A tryptophan sits among the strands of the target, an RNA 2',3'-cyclic phosphodiesterase from Coriobacteriaceae, at a site that also includes several arginine-bearing loops. The binder is a 63-residue minibinder. All structures here are computed, and every gain, loss or absence of effect is likewise an estimate rather than a measurement.

Target sequence: MRAFVALELPGDVVEDLVVLARQLQGYVRGRFMRRETYHVTLAFLGEVDESAARRAMDALDAACAGCDAPLLVAEGLGTFGRPHDATLWLGLREVPELMDIAAAVRHALDKAGVVFDRKAFRPHITLARRARLPREPLEGLVFPRQSVATCVTLFKSTLTPDGAIYKPLHRVQLAR

Starting binder sequence: DDDKAYTVFVRPADEESPGVADLEKVFPGDEPVEEEVTFKSGQTVIVTAKPISEEELEEEDDI

The two are predicted to dock like this:
């Protein structure tokens, strides 16, 4: 199964992201993510079997026990790829609690022998894929207000022609 | 250069202003750049841009 570990977003951030995505759709062509898919990836596991998934669930319990719920603070807008075929994302400030939870999750996955993508953690929320970027400046965009994320979840990802479907396999609540 | 891939990040220079993205690109050559840019509206942003290799681009996973 294809799996990843992520912070789930608080409802107020999701509502503000829907508004931001609406504004962006007036300027940017692309495949905009559905509201139910917004998240902050902490670790991408790729293809895992049931044994690795169970070890990942135990790793999340261990990692999250020592972590405070992080504040999510929007910092800017970014792209990754070619200008006519890019991923569009909202960048988050690297606040200590956010960087700590990502490091704790990755460390616990290492201890559990669960393989994950080793690229540096860059906290962000994907807004659109296959985006064609505009040639003119955007104005009046409203970033989501800051809010606290309280839930770390192991997701199963299934890719469909209409986008990804995420199924929660294991949820851990963080201290508020 | 439309055939080259980049990581680009745009943030407001003024912490009090809501975020505005100018998605009209600053494309680096072969080196990373960070520049302060003032748009015609008068808004000032910080643009960070870095070229991406073909390996980095091909390793991007669609979650």
């Amino acid at each position: 199964m294809r799996a990843f570990v992520a912070l789930e977003l608080p409802g107020d951030v999701v509502e503000d992201l829907v508004v931001l995505a609406r504004q962006l759709q007036g300027y940017v062509r692309g495949r905009f993510m559905r509201r139910e898919t917004y998240h902050v990836t902490l670790a991408f596991l790729g293809e895992v079997d049931e044994s690795a998934a169970r070890r990942a669930m135990d790793a999340l319990d261990a990692a999250c026990a020592g972590c405070d719920a992080p504040l999510l603070v929007a910092e800017g807008l970014g792209t990754f790829g070619r200008p006519h075929d890019a991923t569009l994302w909202l960048g988050l400030r690297e606040v200590p609690e956010l960087m700590d939870i990502a490091a704790a999750v990755r460390h616990a996955l290492d201890k559990a022998g669960v393989v994950f993508d080793r690229k540096a953690f860059r906290p962000h929320i994907t807004l659109a894929r296959r985006a064609r970027l505009p040639r003119e400046p955007l104005e009046g965009l409203v970033f989501p207000r800051q809010s606290v994320a309280t839930c770390v979840t192991l997701f199963k990802s299934t890719l469909t022609p209409d986008g990804a479907i995420y199924k929660p396999l294991h949820r851990v609540q963080l201290a508020r | 250069d439309d055939d080259k891939a980049y990581t680009v990040f745009v943030r407001p220079a003024d912490e009090e202003s809501p975020g505005v993205a100018d998605l009209e690109k600053v494309f680096p050559g072969d080196e990373p750049v960070e520049e302060e840019v003032t748009f015609k509206s008068g808004q000032t942003v910080i643009v960070t841009a870095k070229p991406i290799s073909e390996e980095e681009l091909e390793e991007e996973d669609d979650i």

In the starting design, the binder's first strand pairs with the target backbone at L77, T79 and G81, and binder F9 lies against that tryptophan, W89. The binder's acidic tail reaches target R31 and R129. Each new design adds substitutions to the incumbent, the best design so far, and is compared with it.

## Design 1: E54I, L57K

With E54I and L57K in the binder's helix, predicted affinity decreases sharply. I54 still rests against target R82 but cannot form the salt bridge that glutamate made. K57 gains a salt bridge with target D85, yet lies near the like charge of target R130, and binder D62 loses its bridge to target R129. These electrostatic costs may outweigh the gain. The starting design remains the incumbent.

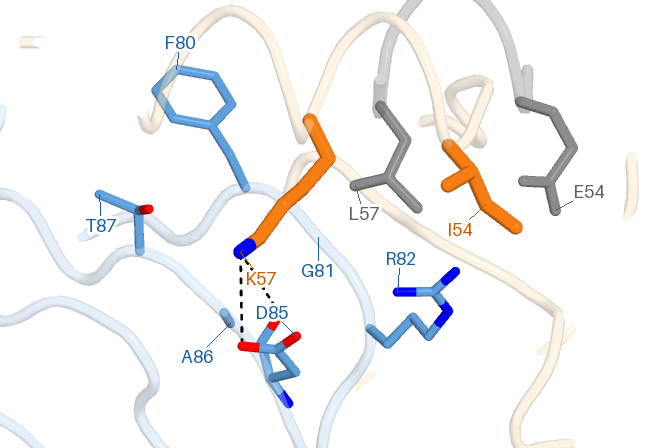
L57K and E54I near target F80, R82 and D85, with old side chains gray, new ones orange and target residues blue. Only one of the repeated predictions is pictured each time, with dashes for its possible hydrogen bonds; the text counts only contacts that most of the models share.

## Design 2: K4E, R11L, E24Q, E59I

Combining K4E, R11L, E24Q and E59I makes the binder far less likely to bind, by the model, which finds no reliable placement for it. Binder R11 had packed against target E75, while the other three positions only grazed the target. Such modest contacts do not explain so large a loss, and the substitutions are discarded.

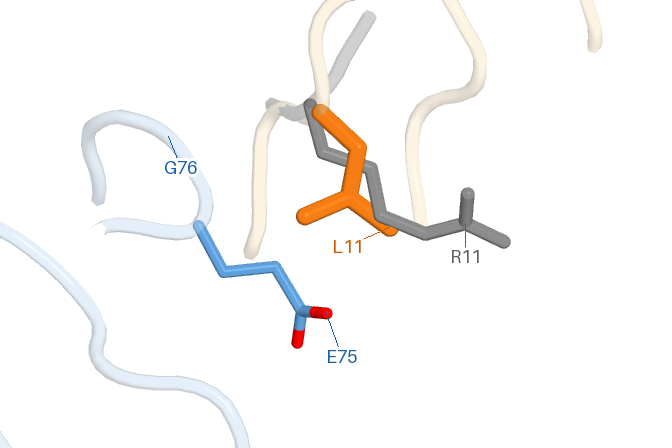
R11L beside target E75 and G76.

## Design 3: D2E, V8T, F39Y, I63Y

Predicted affinity increases with D2E, V8T, F39Y and I63Y. In the first strand, T8 keeps valine's backbone pairing with target T79 and adds a hydrogen bond through its hydroxyl. Y39, in the second strand, packs against target P137 and E139, where phenylalanine had no steady contact. E2 preserves the contacts with target H84 and R135, but Y63 gives up isoleucine's packing on target F4, T41, F44 and Y166. The gain may therefore come from positions 8 and 39, though neither is tested alone. This design becomes the incumbent.

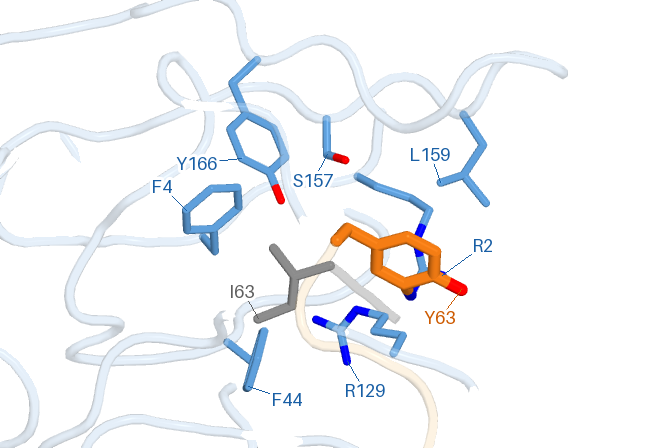
I63Y among target F4, F44 and Y166.

## Design 4: R11Y, D61M

R11Y and D61M leave predicted affinity essentially unchanged. Y11 only brushes target E75, against which arginine packed, while M61 in the tail settles on target F44 more closely than aspartate did. A small loss may cancel a small gain, or neither position may matter much. Design 3 stays.

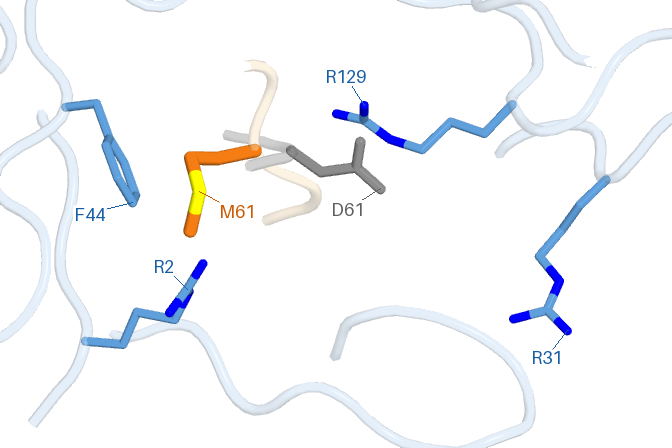
D61M near target F44 and R129.

## Design 5: E2D, Y6L, A21P, E59P

The design carrying E2D, Y6L, A21P and E59P is less likely to bind, by the model. D2 keeps the salt bridge with target R135 but loses the backbone hydrogen bond to target H84. L6 still pairs with target G81, although neighboring binder T7 loses its hydrogen bond to target T79. Neither proline makes a firm contact, and both restrict the backbone, which may be unwelcome in the loop at 21 or the helix at 59. None is retained.

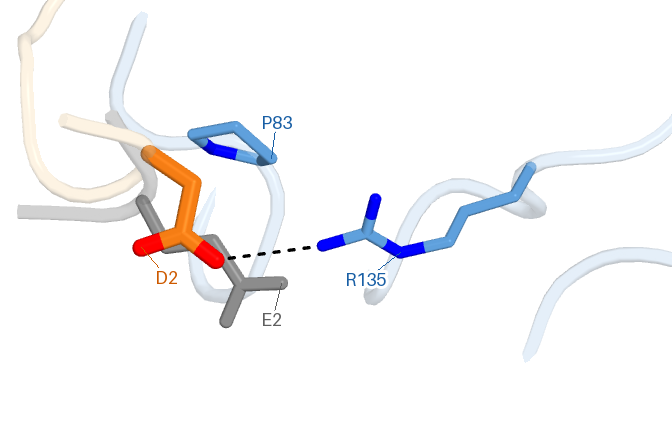
E2D near target P83 and R135.

## Design 6: F9R, I52F

F9R and I52F bring a large decrease in predicted affinity. Binder F9 had covered target E75, G76, L77, W89 and G91. Arginine forms a salt bridge with E75 and still touches W89, but leaves the rest of that patch. Since F52 packs on target F80 just as isoleucine did, position 9 is the likelier cause: a charged group seems a poor exchange for a flat, nonpolar ring. Design 3 stands.

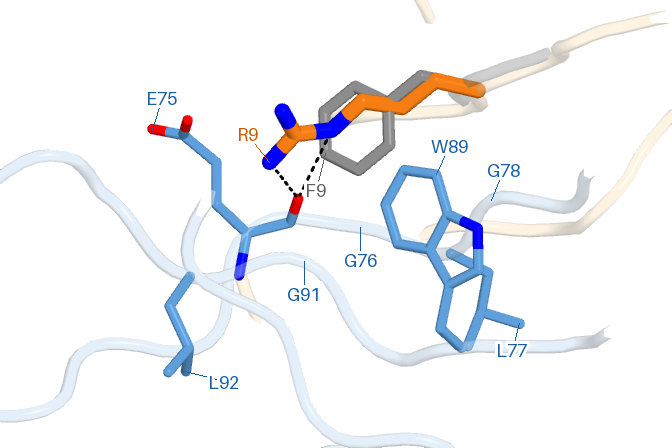
F9R among target E75, L77, W89 and G91.

## Design 7: Y6N, T8S, F9L, G19K

After Y6N, T8S, F9L and G19K, the binder is much less likely to bind, by the model, and has no dependable docked position. Three substitutions fall in the strand that pairs with target T79 and G81, each introducing a residue generally less inclined to form a sheet. Weakened pairing is plausible, but the loop substitution G19K cannot be excluded. The incumbent is unchanged.

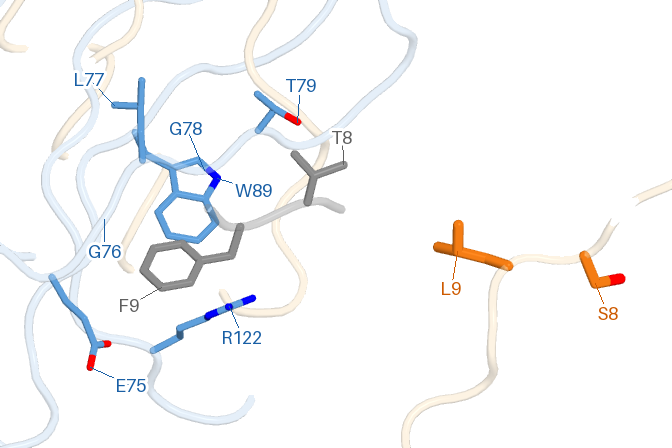
F9L and T8S laid onto the earlier design's pose, near target L77, T79 and W89.

## Design 8: D22F, Y63Q

With D22F and Y63Q, predicted affinity increases. Tyrosine at the binder's C-terminus had offered only a backbone hydrogen bond to target Y166. Glutamine keeps it, packs on target F4, T41 and F44, and hydrogen-bonds to target H39, T41 and S157. Its slim, amide-tipped side chain appears to suit this partly aromatic, partly polar pocket. Meanwhile F22 packs on target E139, and binder A21 gains backbone pairing with target L141. Either region could supply the improvement, and both substitutions enter the new incumbent.

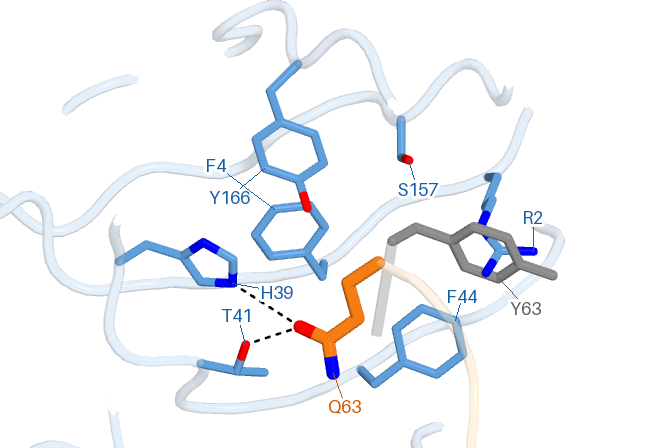
Y63Q among target F4, H39, T41, F44, S157 and Y166.

## Design 9: P18A, E60L

P18A and E60L make the binder less likely to bind, by the model. Position 18 has no steady target contact in either form. L60 keeps the packing on target F80 and adds target K119, with which binder E59 now forms a salt bridge. These contacts do not account for the decline. Design 8 remains the incumbent.

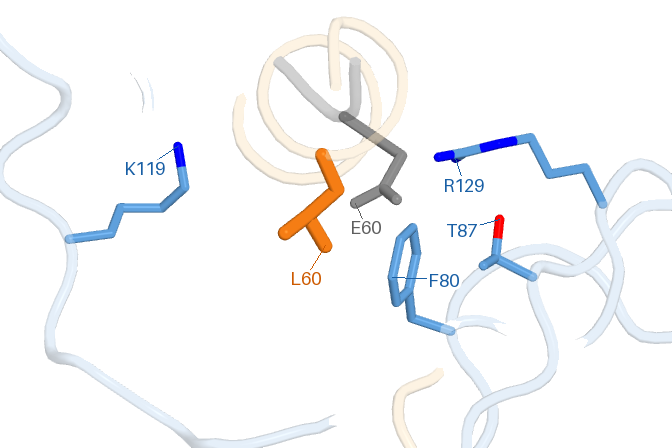
E60L near target F80, K119 and R129.

## Design 10: V20K, E60L

When E60L is paired with V20K, predicted affinity decreases. L60 again rests on target F80, but K20 loses valine's packing on target G140, and binder K25 loses its hydrogen bond to target P134. Both designs containing E60L fare worse, hinting that an acid is useful near this basic surface, although each carries another substitution. Neither change is kept.

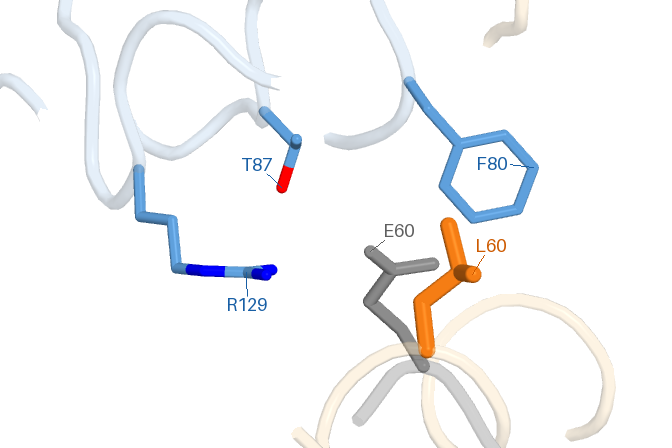
E60L beside target F80, T87 and R129.

## Design 11: E2D, F9L, E15D, K25E

Predicted affinity decreases with E2D, F9L, E15D and K25E. L9 reaches target G76, L77 and W89 but not E75 or G91. E25 loses lysine's contacts with target L133 and P134, and the preceding binder loop shifts its backbone pairing along the target. D2 keeps its bond to target H84, and D15 gains a salt bridge with target R93. A pose survives, suggesting that F9L alone does not explain design 7. Design 8 stays.

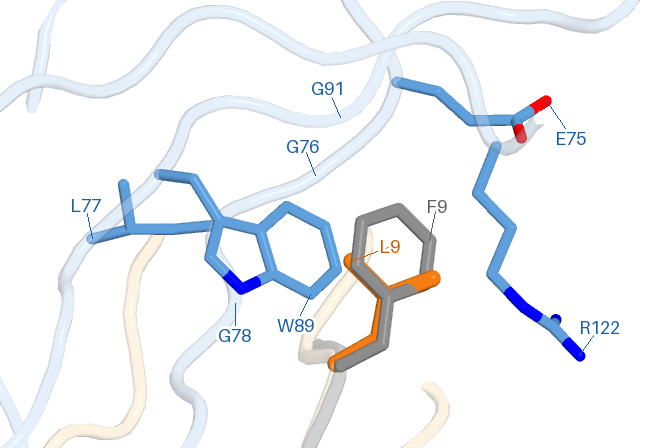
F9L among target G76, L77, W89 and G91.

## Design 12: L23K, K40A

The L23K, K40A variant is less likely to bind, by the model. Binder L23 had packed on target P134 and L138 and paired with the L138 backbone. Lysine loses this hold, and binder G19 and V20 also lose contacts. Position 40 only grazes target E139 either way, so placing a charge at a nonpolar anchor is the more plausible cause. The variant is set aside.

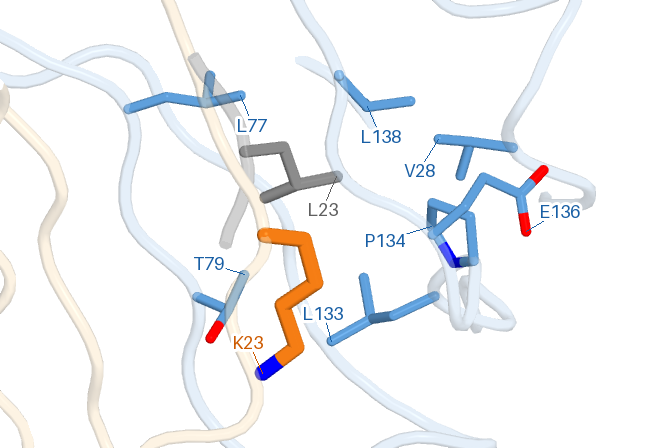
L23K near target L77, P134 and L138.

## Design 13: Y6K, F22L, L23F, D61H

Y6K, F22L, L23F and D61H together decrease predicted affinity steeply, leaving no trustworthy pose. The replaced residues had contacted target G81, E139, L138 and F44, respectively. Phenylalanine may be too bulky for the space binder L23 fills, but with the strand, loop and tail all altered, this remains conjecture. The incumbent holds.

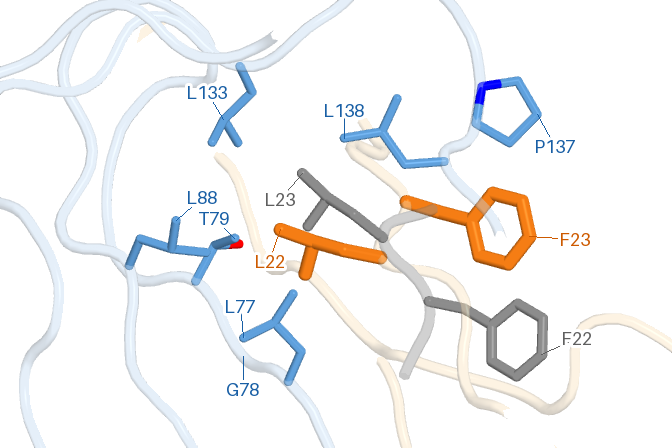
L23F and F22L laid onto the earlier design's pose, near target L77, P137 and L138.

## Design 14: V20I, A21Y, F22H, K25V

With V20I, A21Y, F22H and K25V, the binder is far less likely to bind, by the model, and cannot be placed with confidence. All four lie in the loop that follows target L133 to F143. Binder A21 had fitted against target L141 and F143, where tyrosine might crowd the backbone pairing, though no single substitution can be blamed. None is carried forward.

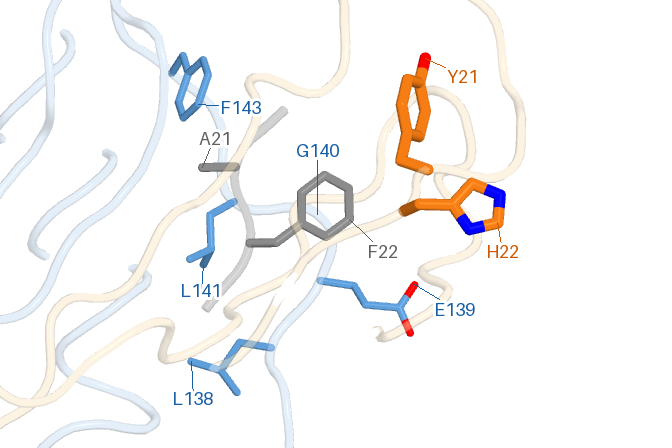
A21Y and F22H laid onto the earlier design's pose, near target E139, L141 and F143.

## Design 15: A5R, E24Q, E59K, D62Y

A5R, E24Q, E59K and D62Y decrease predicted affinity. Y62 packs on target F44 but forfeits aspartate's salt bridges with target R31 and R129. R5 brings a like charge close to target R82, whose bridge with binder E54 disappears. Q24 still packs on target P137, and K59 hardly engages the target. Poorer charge complementarity is a reasonable explanation. Design 8 stays.

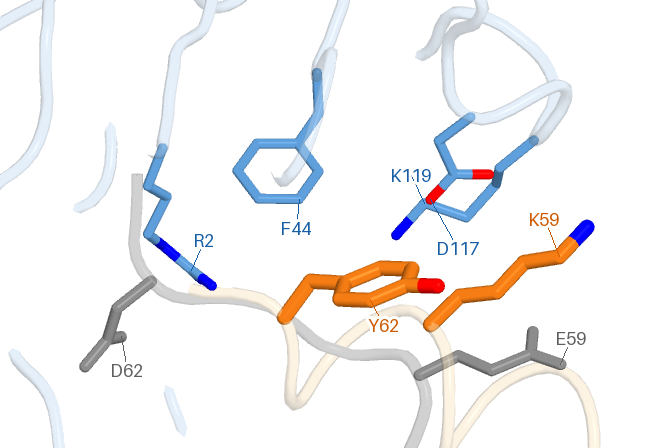
D62Y and E59K near target R2, F44 and K119, with the old binder laid onto the new pose.

## Design 16: L23V, I52Y, D61F, Q63W

The binder bearing L23V, I52Y, D61F and Q63W is less likely to bind, by the model. W63 merely skims target L159 and A164, losing glutamine's packing and hydrogen bonds, probably because it is too large for the pocket. V23 keeps target L138 but no longer reaches P134. Y52 retains target F80, while F61 loosens from target F44. These substitutions are not adopted.

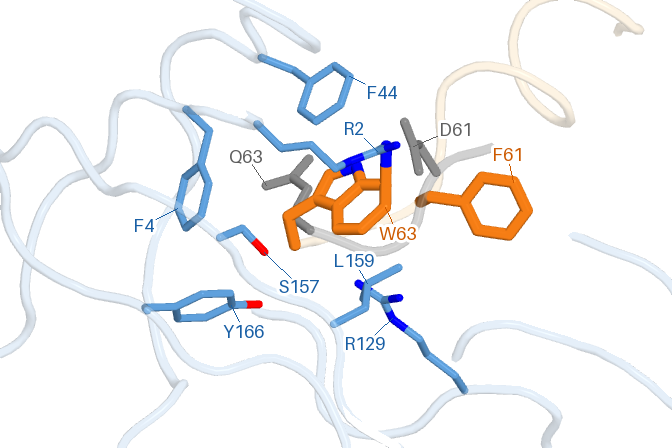
Q63W and D61F near target F4, F44, L159 and Y166.

## What the target favors

Design 8 is the best overall. It differs from the start by D2E, V8T, D22F, F39Y and I63Q, and its predicted affinity is much higher, with a confidently modelled interface.

Final binder sequence: DEDKAYTTFVRPADEESPGVAFLEKVFPGDEPVEEEVTYKSGQTVIVTAKPISEEELEEEDDQ

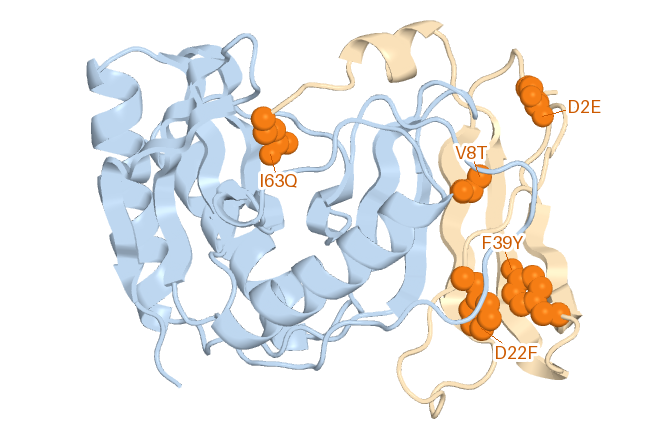
The final complex, with the target pale blue, the binder pale orange and side chains that differ from the start as orange spheres.

The predictions favor a binder strand paired with target L77, T79 and G81, carrying threonine at 8 for an extra hydrogen bond and phenylalanine at 9 against target W89. They also favor a loop that tracks target L133 to F143, with a small residue at 21, leucine at 23 and lysine at 25, while aromatic residues at 22 and 39 pack on target E139.

Elsewhere, the favored designs place acids at binder 54 and 62, facing target R82, R31 and R129, and keep glutamate at 60. They end in a glutamine that both packs and hydrogen-bonds around target T41. The predictions argue against charges at binder 9 or 23, added positive charge near the target's arginines, and bulky aromatics at 63. Because every design changes several residues at once, these single-position preferences remain inferences.